# Side-chain requirements of a nanobody against a DUF1828 domain-containing protein

The nanobody covers a surface where a helix, a strand and adjoining loops present hydrophobic side chains bordered by charged and polar ones. This surface belongs to a DUF1828 domain-containing protein from the Bacteroidota/Chlorobiota group. All structures and outcomes described here are predictions, with no affinity measurements behind them.

Target sequence: MKSKASWVELYRNKKGVIYQCENTHKFIVEFGGTTTFFTFQQFKDFGRVIAQINLNVMLERIERAFDVEIIYLPQNDQIYQLEVCEVYYLKDLLAGAKAFLELNSLLHELAISAFETENCSIA

Starting nanobody: EVQLVESGGGLVQAGGSLRLSCVASGITSDLDRMAWYRQPPGNERDWVATIQYDVPFYADSVKGRFTVSRDNAKNTLYLQMNSLEPEDTATYYCWDIRRDIWGQGTLVTVSS

In silico complex, binder last:
Amino acid sequence: MKSKASWVELYRNKKGVIYQCENTHKFIVEFGGTTTFFTFQQFKDFGRVIAQINLNVMLERIERAFDVEIIYLPQNDQIYQLEVCEVYYLKDLLAGAKAFLELNSLLHELAISAFETENCSIA
Amino acid sequence: EVQLVESGGGLVQAGGSLRLSCVASGITSDLDRMAWYRQPPGNERDWVATIQYDVPFYADSVKGRFTVSRDNAKNTLYLQMNSLEPEDTATYYCWDIRRDIWGQGTLVTVSS
Repeated sequence: MKSKASWVELYRNKKGVIYQCENTHKFIVEFGGTTTFFTFQQFKDFGRVIAQINLNVMLERIERAFDVEIIYLPQNDQIYQLEVCEVYYLKDLLAGAKAFLELNSLLHELAISAFETENCSIA
Repeated sequence: EVQLVESGGGLVQAGGSLRLSCVASGITSDLDRMAWYRQPPGNERDWVATIQYDVPFYADSVKGRFTVSRDNAKNTLYLQMNSLEPEDTATYYCWDIRRDIWGQGTLVTVSS
């Protein structure tokens, strides 16, 4: 069991939460009872895969007996089997975390974070 | 029914290059989630590379030397193997992740 004391929450929704570990800088995705650890590059690649899932196509397949999308991550020892609702929330979760990271990067670039006594939190 | 057929295997000298093909038949559209595995003689299958949509993933042992790609117009998955080493000797299999279908394999032998 890993301690969450060093994990900074990036974004949360109904189905999951994404953190970044302060010590290792790895990303932690808790989604649908599954926890996956990613390096920065793995997290970006995962996000690119999830972003490319076409929900309209999934809805058509569901009516034709296909009801899950399977995403295979052997380096992370993980398989995601995602229903349409889960894809929707996972897309939202990843987009929210990306937006949080981009805003923090912008604030750092503009030196705005120097006016705050703590890390920027925009949730 | 969907079938996968690998080809392009053979004997090659260390340092050489080879391109494997995996042709899908019976499929009407996408090879969106595909992978390459290999089985060295006397060993279990090891993951080599995965392509999911247009995002490639590689095992550390092949990163920088192998490239996975796909041509949907030809229903074909490719594995370009450069800077081959004797340790790359194996039967290479393609796998359709979504359909859970494997090809029959193609043998690659890298001589020193």

Residues are numbered sequentially along each chain, not by an antibody scheme. Each step mutates the parent sequence, the best design up to that point, and is compared with it.

1. Asp54→Tyr, in the binder's CDR2 loop, makes the modelled interface deteriorate sharply. The aspartate hydrogen-bonds to target Gln52, whereas the variant cannot be placed reliably. A bulky ring may be a poor substitute for a small polar group here.

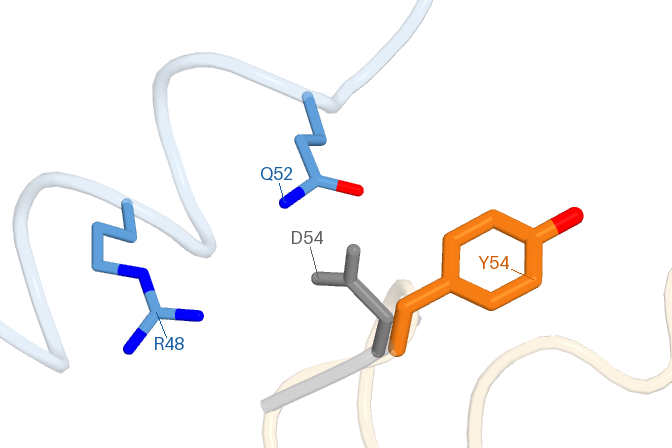
Asp54→Tyr beside target Arg48 and Gln52, with the old side chain gray, the new one orange and target residues blue. Only one of the repeated predictions is pictured each time, with dashes for its possible hydrogen bonds; the discussion ignores those that don't recur across predictions.

2. With Tyr53→Arg, also in CDR2, the modelled interface deteriorates severely. The tyrosine rests against target Val49, Gln52 and Ile53 and hydrogen-bonds to Glu69. Arginine yields no dependable pose, suggesting that a flexible, charged chain cannot replace the ring on this partly hydrophobic patch.

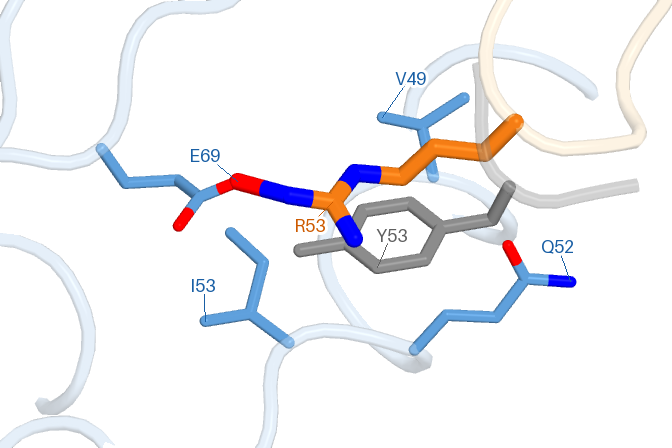
Tyr53→Arg with target Val49, Gln52, Ile53 and Glu69.

3. The CDR2 mutation Gln52→Tyr improves the modelled interface and is carried forward. Tyrosine keeps the contact with target Val49 and the hydrogen bond to the Tyr72 backbone, while its packing shifts from Tyr72 to Ile71. The ring plausibly covers these aliphatic residues better. Elsewhere, binder Asp60 gains a hydrogen bond to target Gln75, while binder Arg33, Tyr37 and Tyr53 lose theirs to the Ile70 backbone, Tyr72 and Glu69, respectively.

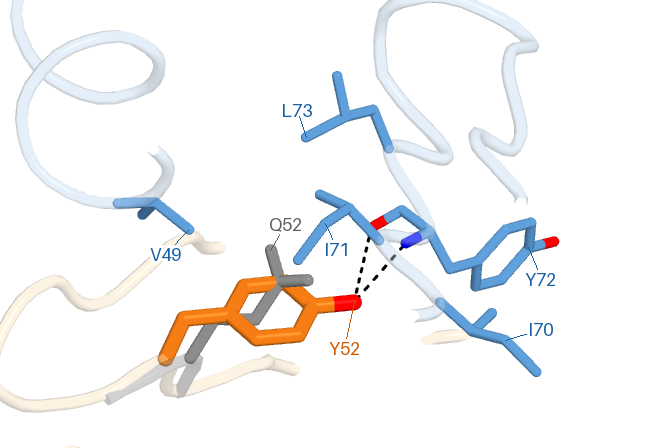
Binder Gln52→Tyr with target Val49, Ile71 and Tyr72.

4. Arg98→Lys, in CDR3, leaves the modelled interface essentially unchanged, and arginine stays. Lysine loses the salt bridge to target Glu69 and still holds a positive charge near Arg61. The contacts do not explain why this loss costs so little.

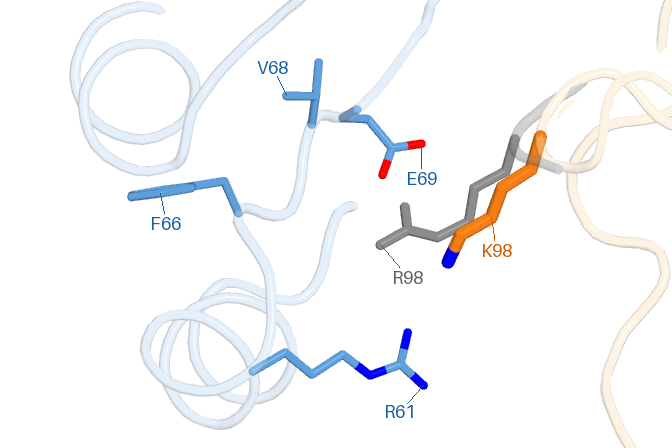
Arg98→Lys with target Arg61 and Glu69.

5. The modelled interface improves with Ile97→Thr in CDR3, which joins the parent sequence. By this stage the isoleucine has no consistent target contact, whereas threonine lies against target Tyr72. A smaller, more polar side chain may fit more easily beside that ring.

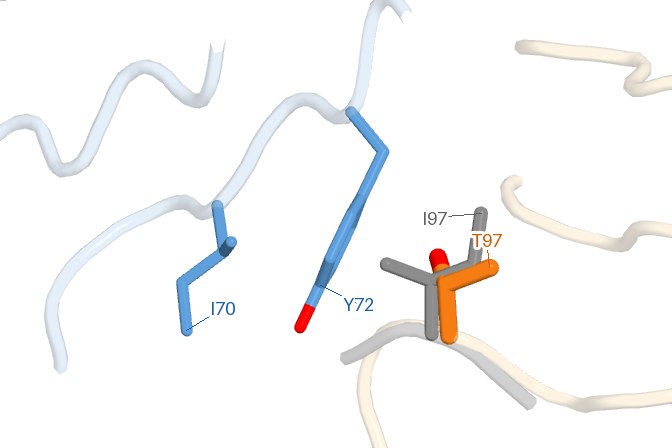
Ile97→Thr with target Ile70 and Tyr72.

6. Under Tyr52→Leu, the modelled interface deteriorates. Leucine still touches target Val49 but gives up Ile71 and the hydrogen bond to the Tyr72 backbone, and binder Arg98 loses its salt bridge to Glu69. Hydrophobicity alone appears insufficient here.

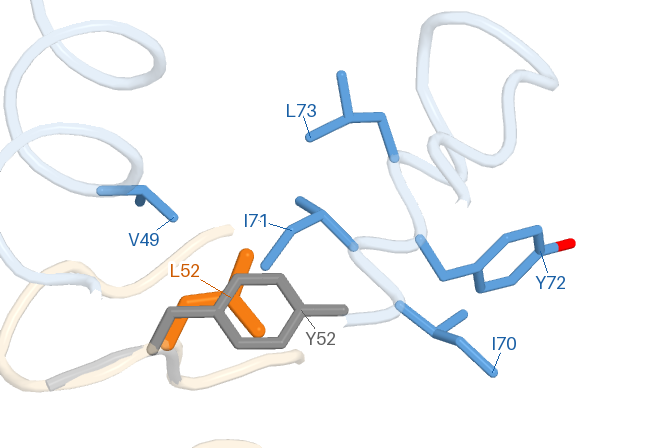
Tyr52→Leu with target Val49, Ile71 and Tyr72.

7. Tyr58→Ala, in CDR2, makes no appreciable difference to the modelled interface and is not retained. Both residues hydrogen-bond to target Gln75 through their own backbone, which probably makes the ring dispensable.

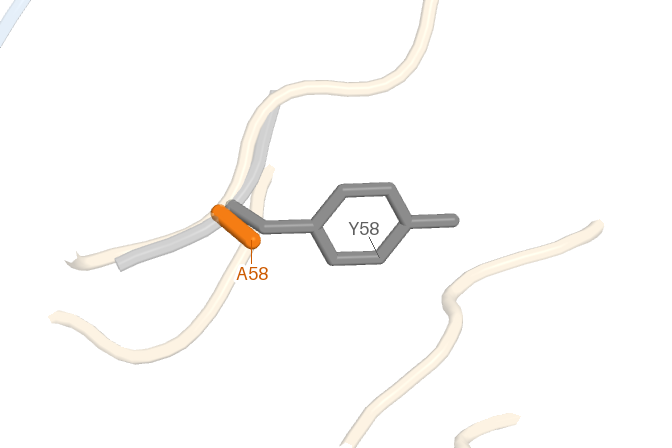
Tyr58→Ala, with no target residue near enough to be drawn.

8. Tyr53→Gln causes a large deterioration of the modelled interface. The parent's tyrosine sits against target Val49 and Gln52, but no reliable arrangement emerges with glutamine. The amide presumably lacks the broad packing face of the ring.

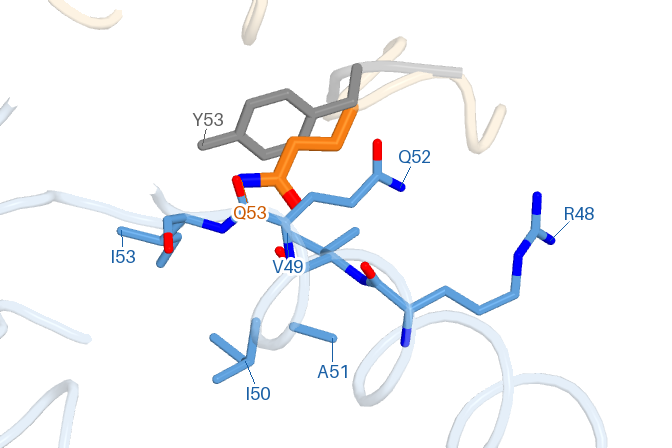
Tyr53→Gln laid onto the earlier design's pose, with target Val49, Gln52 and Ile53.

9. With Tyr53→Ser, the modelled interface deteriorates. Serine loses target Val49 and only grazes Gln52, again pointing to a need for the ring. Why it does less harm than glutamine or arginine is unclear from the contacts.

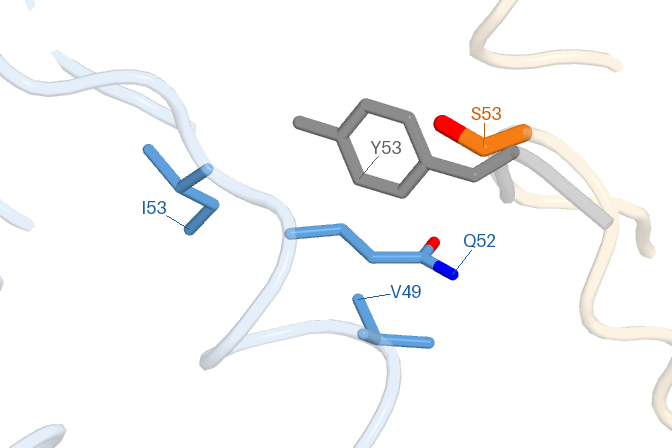
Tyr53→Ser with target Val49, Gln52 and Ile53.

10. Tyr52→Phe makes the modelled interface deteriorate sharply. Only a hydroxyl is removed, yet the binder can no longer be positioned with confidence. Glutamine and tyrosine both hydrogen-bond to the backbone of target Tyr72, which leucine and phenylalanine side chains cannot do, so that bond probably helps anchor the loop.

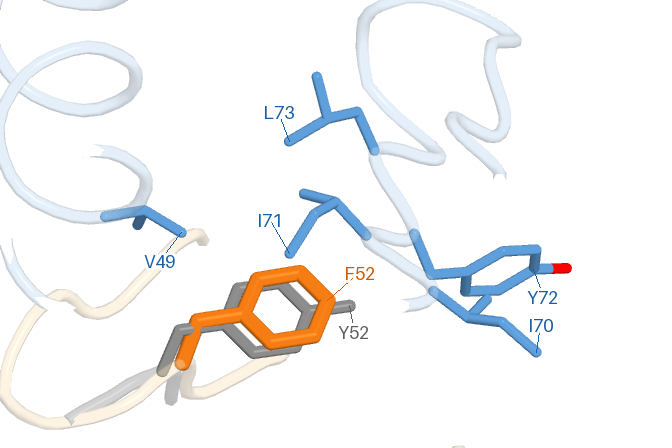
Tyr52→Phe with target Val49, Ile71 and Tyr72.

11. In CDR1, Arg33→Phe improves the modelled interface and enters the parent sequence. Phenylalanine gives up the salt bridge to target Glu69 but still lies against that residue and also reaches Ile71. The added nonpolar contact seems to outweigh the loss of both the charge pair and binder Tyr53's contact with Val49.

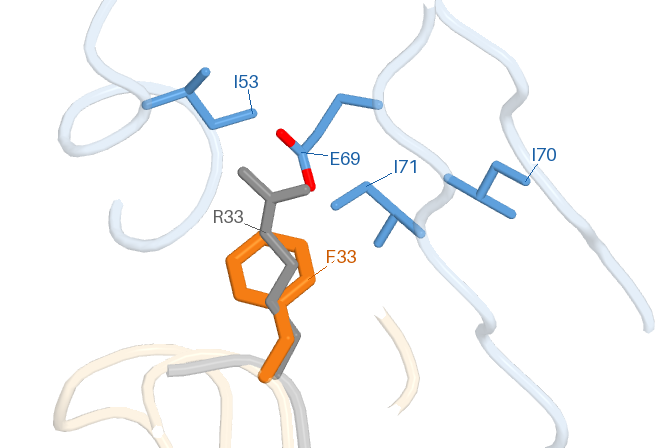
Arg33→Phe with target Ile53, Glu69 and Ile71.

12. After Arg98→Tyr, the modelled interface deteriorates. Tyrosine removes the like charge near target Arg61, hydrogen-bonds to it and contacts both Arg61 and Arg64. However, target Glu69 loses its salt bridge and its contact with binder Phe33. Since lysine sheds the bridge without evident cost, the ring's bulk or the disturbance of Phe33 may be the likelier cause.

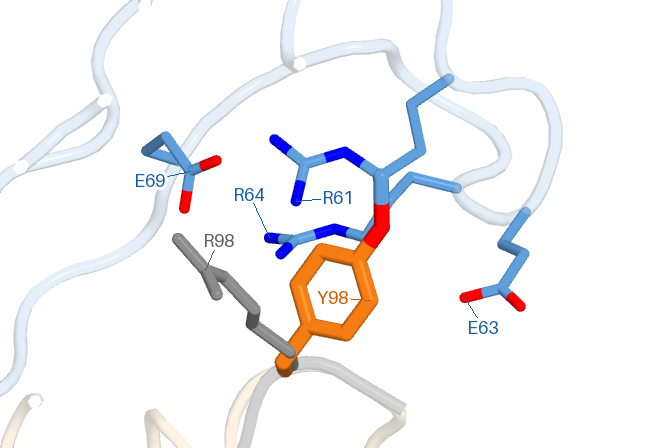
Arg98→Tyr with target Arg61, Arg64 and Glu69.

13. Phe33→Ile brings a severe deterioration of the modelled interface. Where phenylalanine presses against target Glu69 and Ile71, isoleucine merely brushes these residues and Ile70. The shorter, branched side chain apparently lacks the reach to cover the strand.

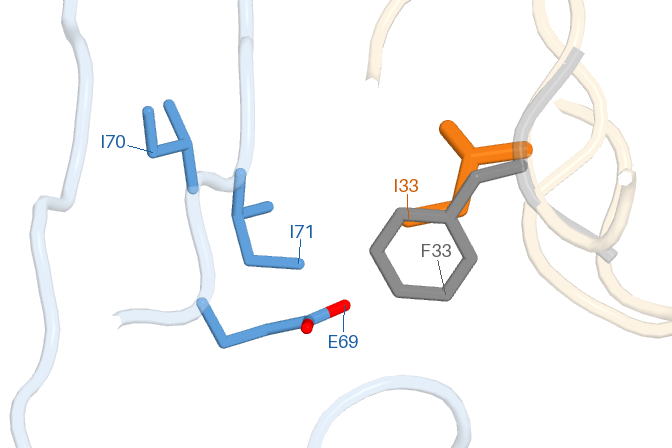
Phe33→Ile with target Glu69, Ile70 and Ile71.

14. With Val55→Leu, in CDR2, the modelled interface deteriorates. Valine fits against Asp45, Arg48 and Val49 on the target helix, while leucine loses Asp45 despite being larger. Shape therefore seems to matter more than hydrophobic bulk.

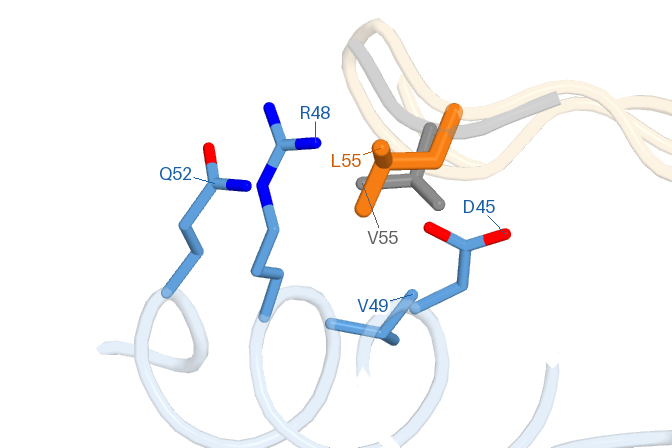
Val55→Leu with target Asp45, Arg48 and Val49.

15. Tyr58→His leaves the modelled interface much as it is, so tyrosine remains. The hydrogen bond to target Gln75 persists, as expected of a bond made by the binder's backbone.

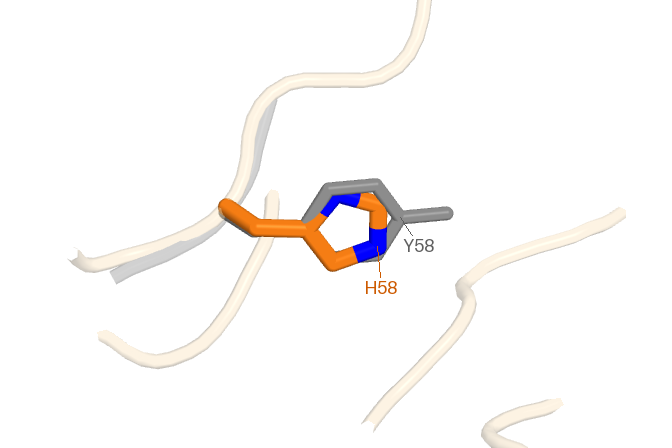
Tyr58→His, with no target residue within drawing range.

16. Val55→Asn causes the modelled interface to deteriorate. Asparagine keeps target Val49 and hydrogen-bonds to Arg48, but no longer packs against Asp45 or Arg48, and binder Asp54 loses its hydrogen bond to target Gln52. The new polar contact seemingly cannot repay valine's close fit.

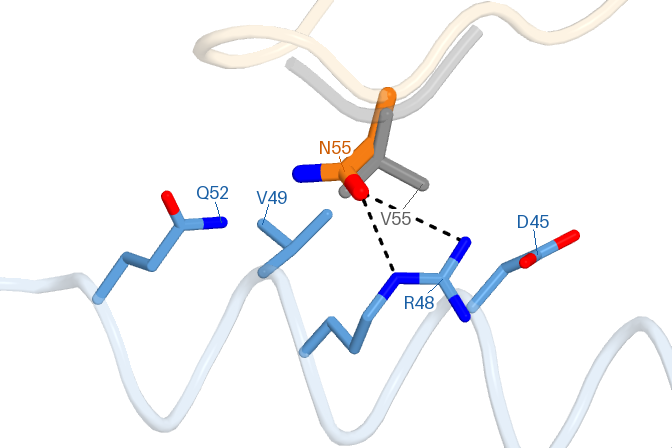
Val55→Asn with target Asp45, Arg48, Val49 and Gln52.

17. Under Pro56→Val, in CDR2, the modelled interface holds steady, and proline is kept. Proline only skims target Asp45, and valine makes no lasting contact. Binder Phe57 gains a contact with target Leu73, without apparent benefit.

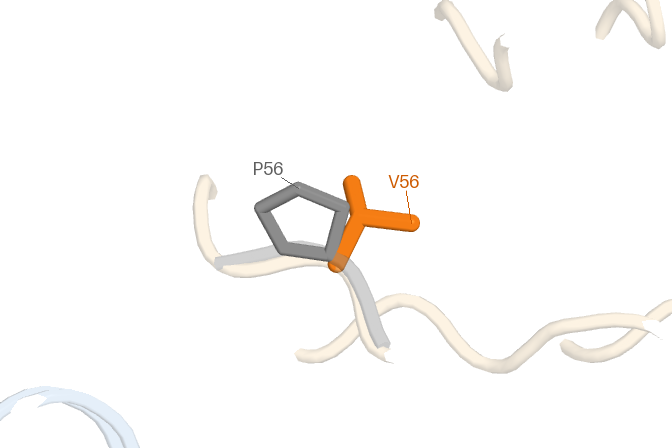
Pro56→Val, with no target residue close enough to appear.

18. Tyr58→Phe has no appreciable effect on the modelled interface and is not adopted. The backbone hydrogen bond to target Gln75 survives, and the hydroxyl appears to contribute little.

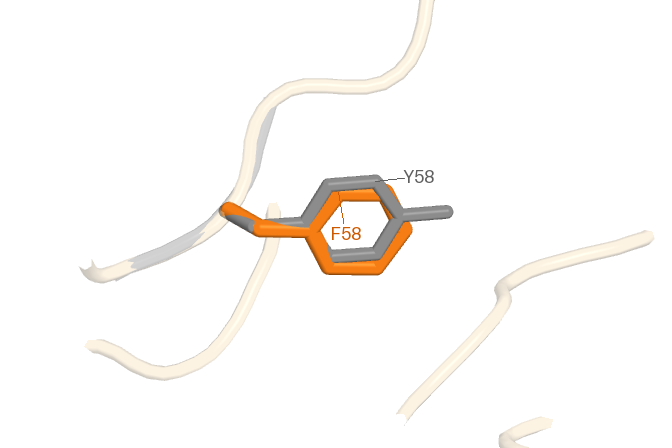
Tyr58→Phe, with no target residue near enough to be shown.

The best design combines Arg33→Phe/Gln52→Tyr/Ile97→Thr. Its modelled interface improves greatly on that of the starting nanobody and is predicted with confidence.

Final sequence: EVQLVESGGGLVQAGGSLRLSCVASGITSDLDFMAWYRQPPGNERDWVATIYYDVPFYADSVKGRFTVSRDNAKNTLYLQMNSLEPEDTATYYCWDTRRDIWGQGTLVTVSS

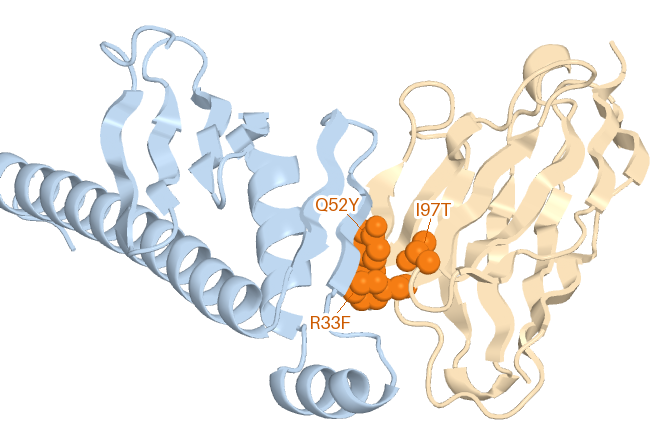
The whole final complex, with the target pale blue, the binder pale orange and side chains that differ from the start as orange spheres.

Against this target, the predictions favor aromatic side chains at binder positions 33, 52 and 53. Phe33 covers target Glu69 and Ile71, Tyr52 spans Val49 and Ile71 while hydrogen-bonding to the Tyr72 backbone, and Tyr53 lies on target Gln52 and Ile53. Compact residues are favored elsewhere: Asp54 pairs with target Arg48 and Gln52, Val55 fits the helix, and Thr97 meets Tyr72. Position 98 accepts arginine or, as tested before Phe33 is introduced, lysine. Binder Trp47, Phe57, Asp60 and Trp95 also contact the target but remain untested, while positions 56 and 58 tolerate the substitutions tried.

The predictions disfavor losing the hydrogen-bonding group at 52, replacing the ring at 33 or 53, placing tyrosine at 54 or 98, and exchanging Val55 for a longer or more polar side chain.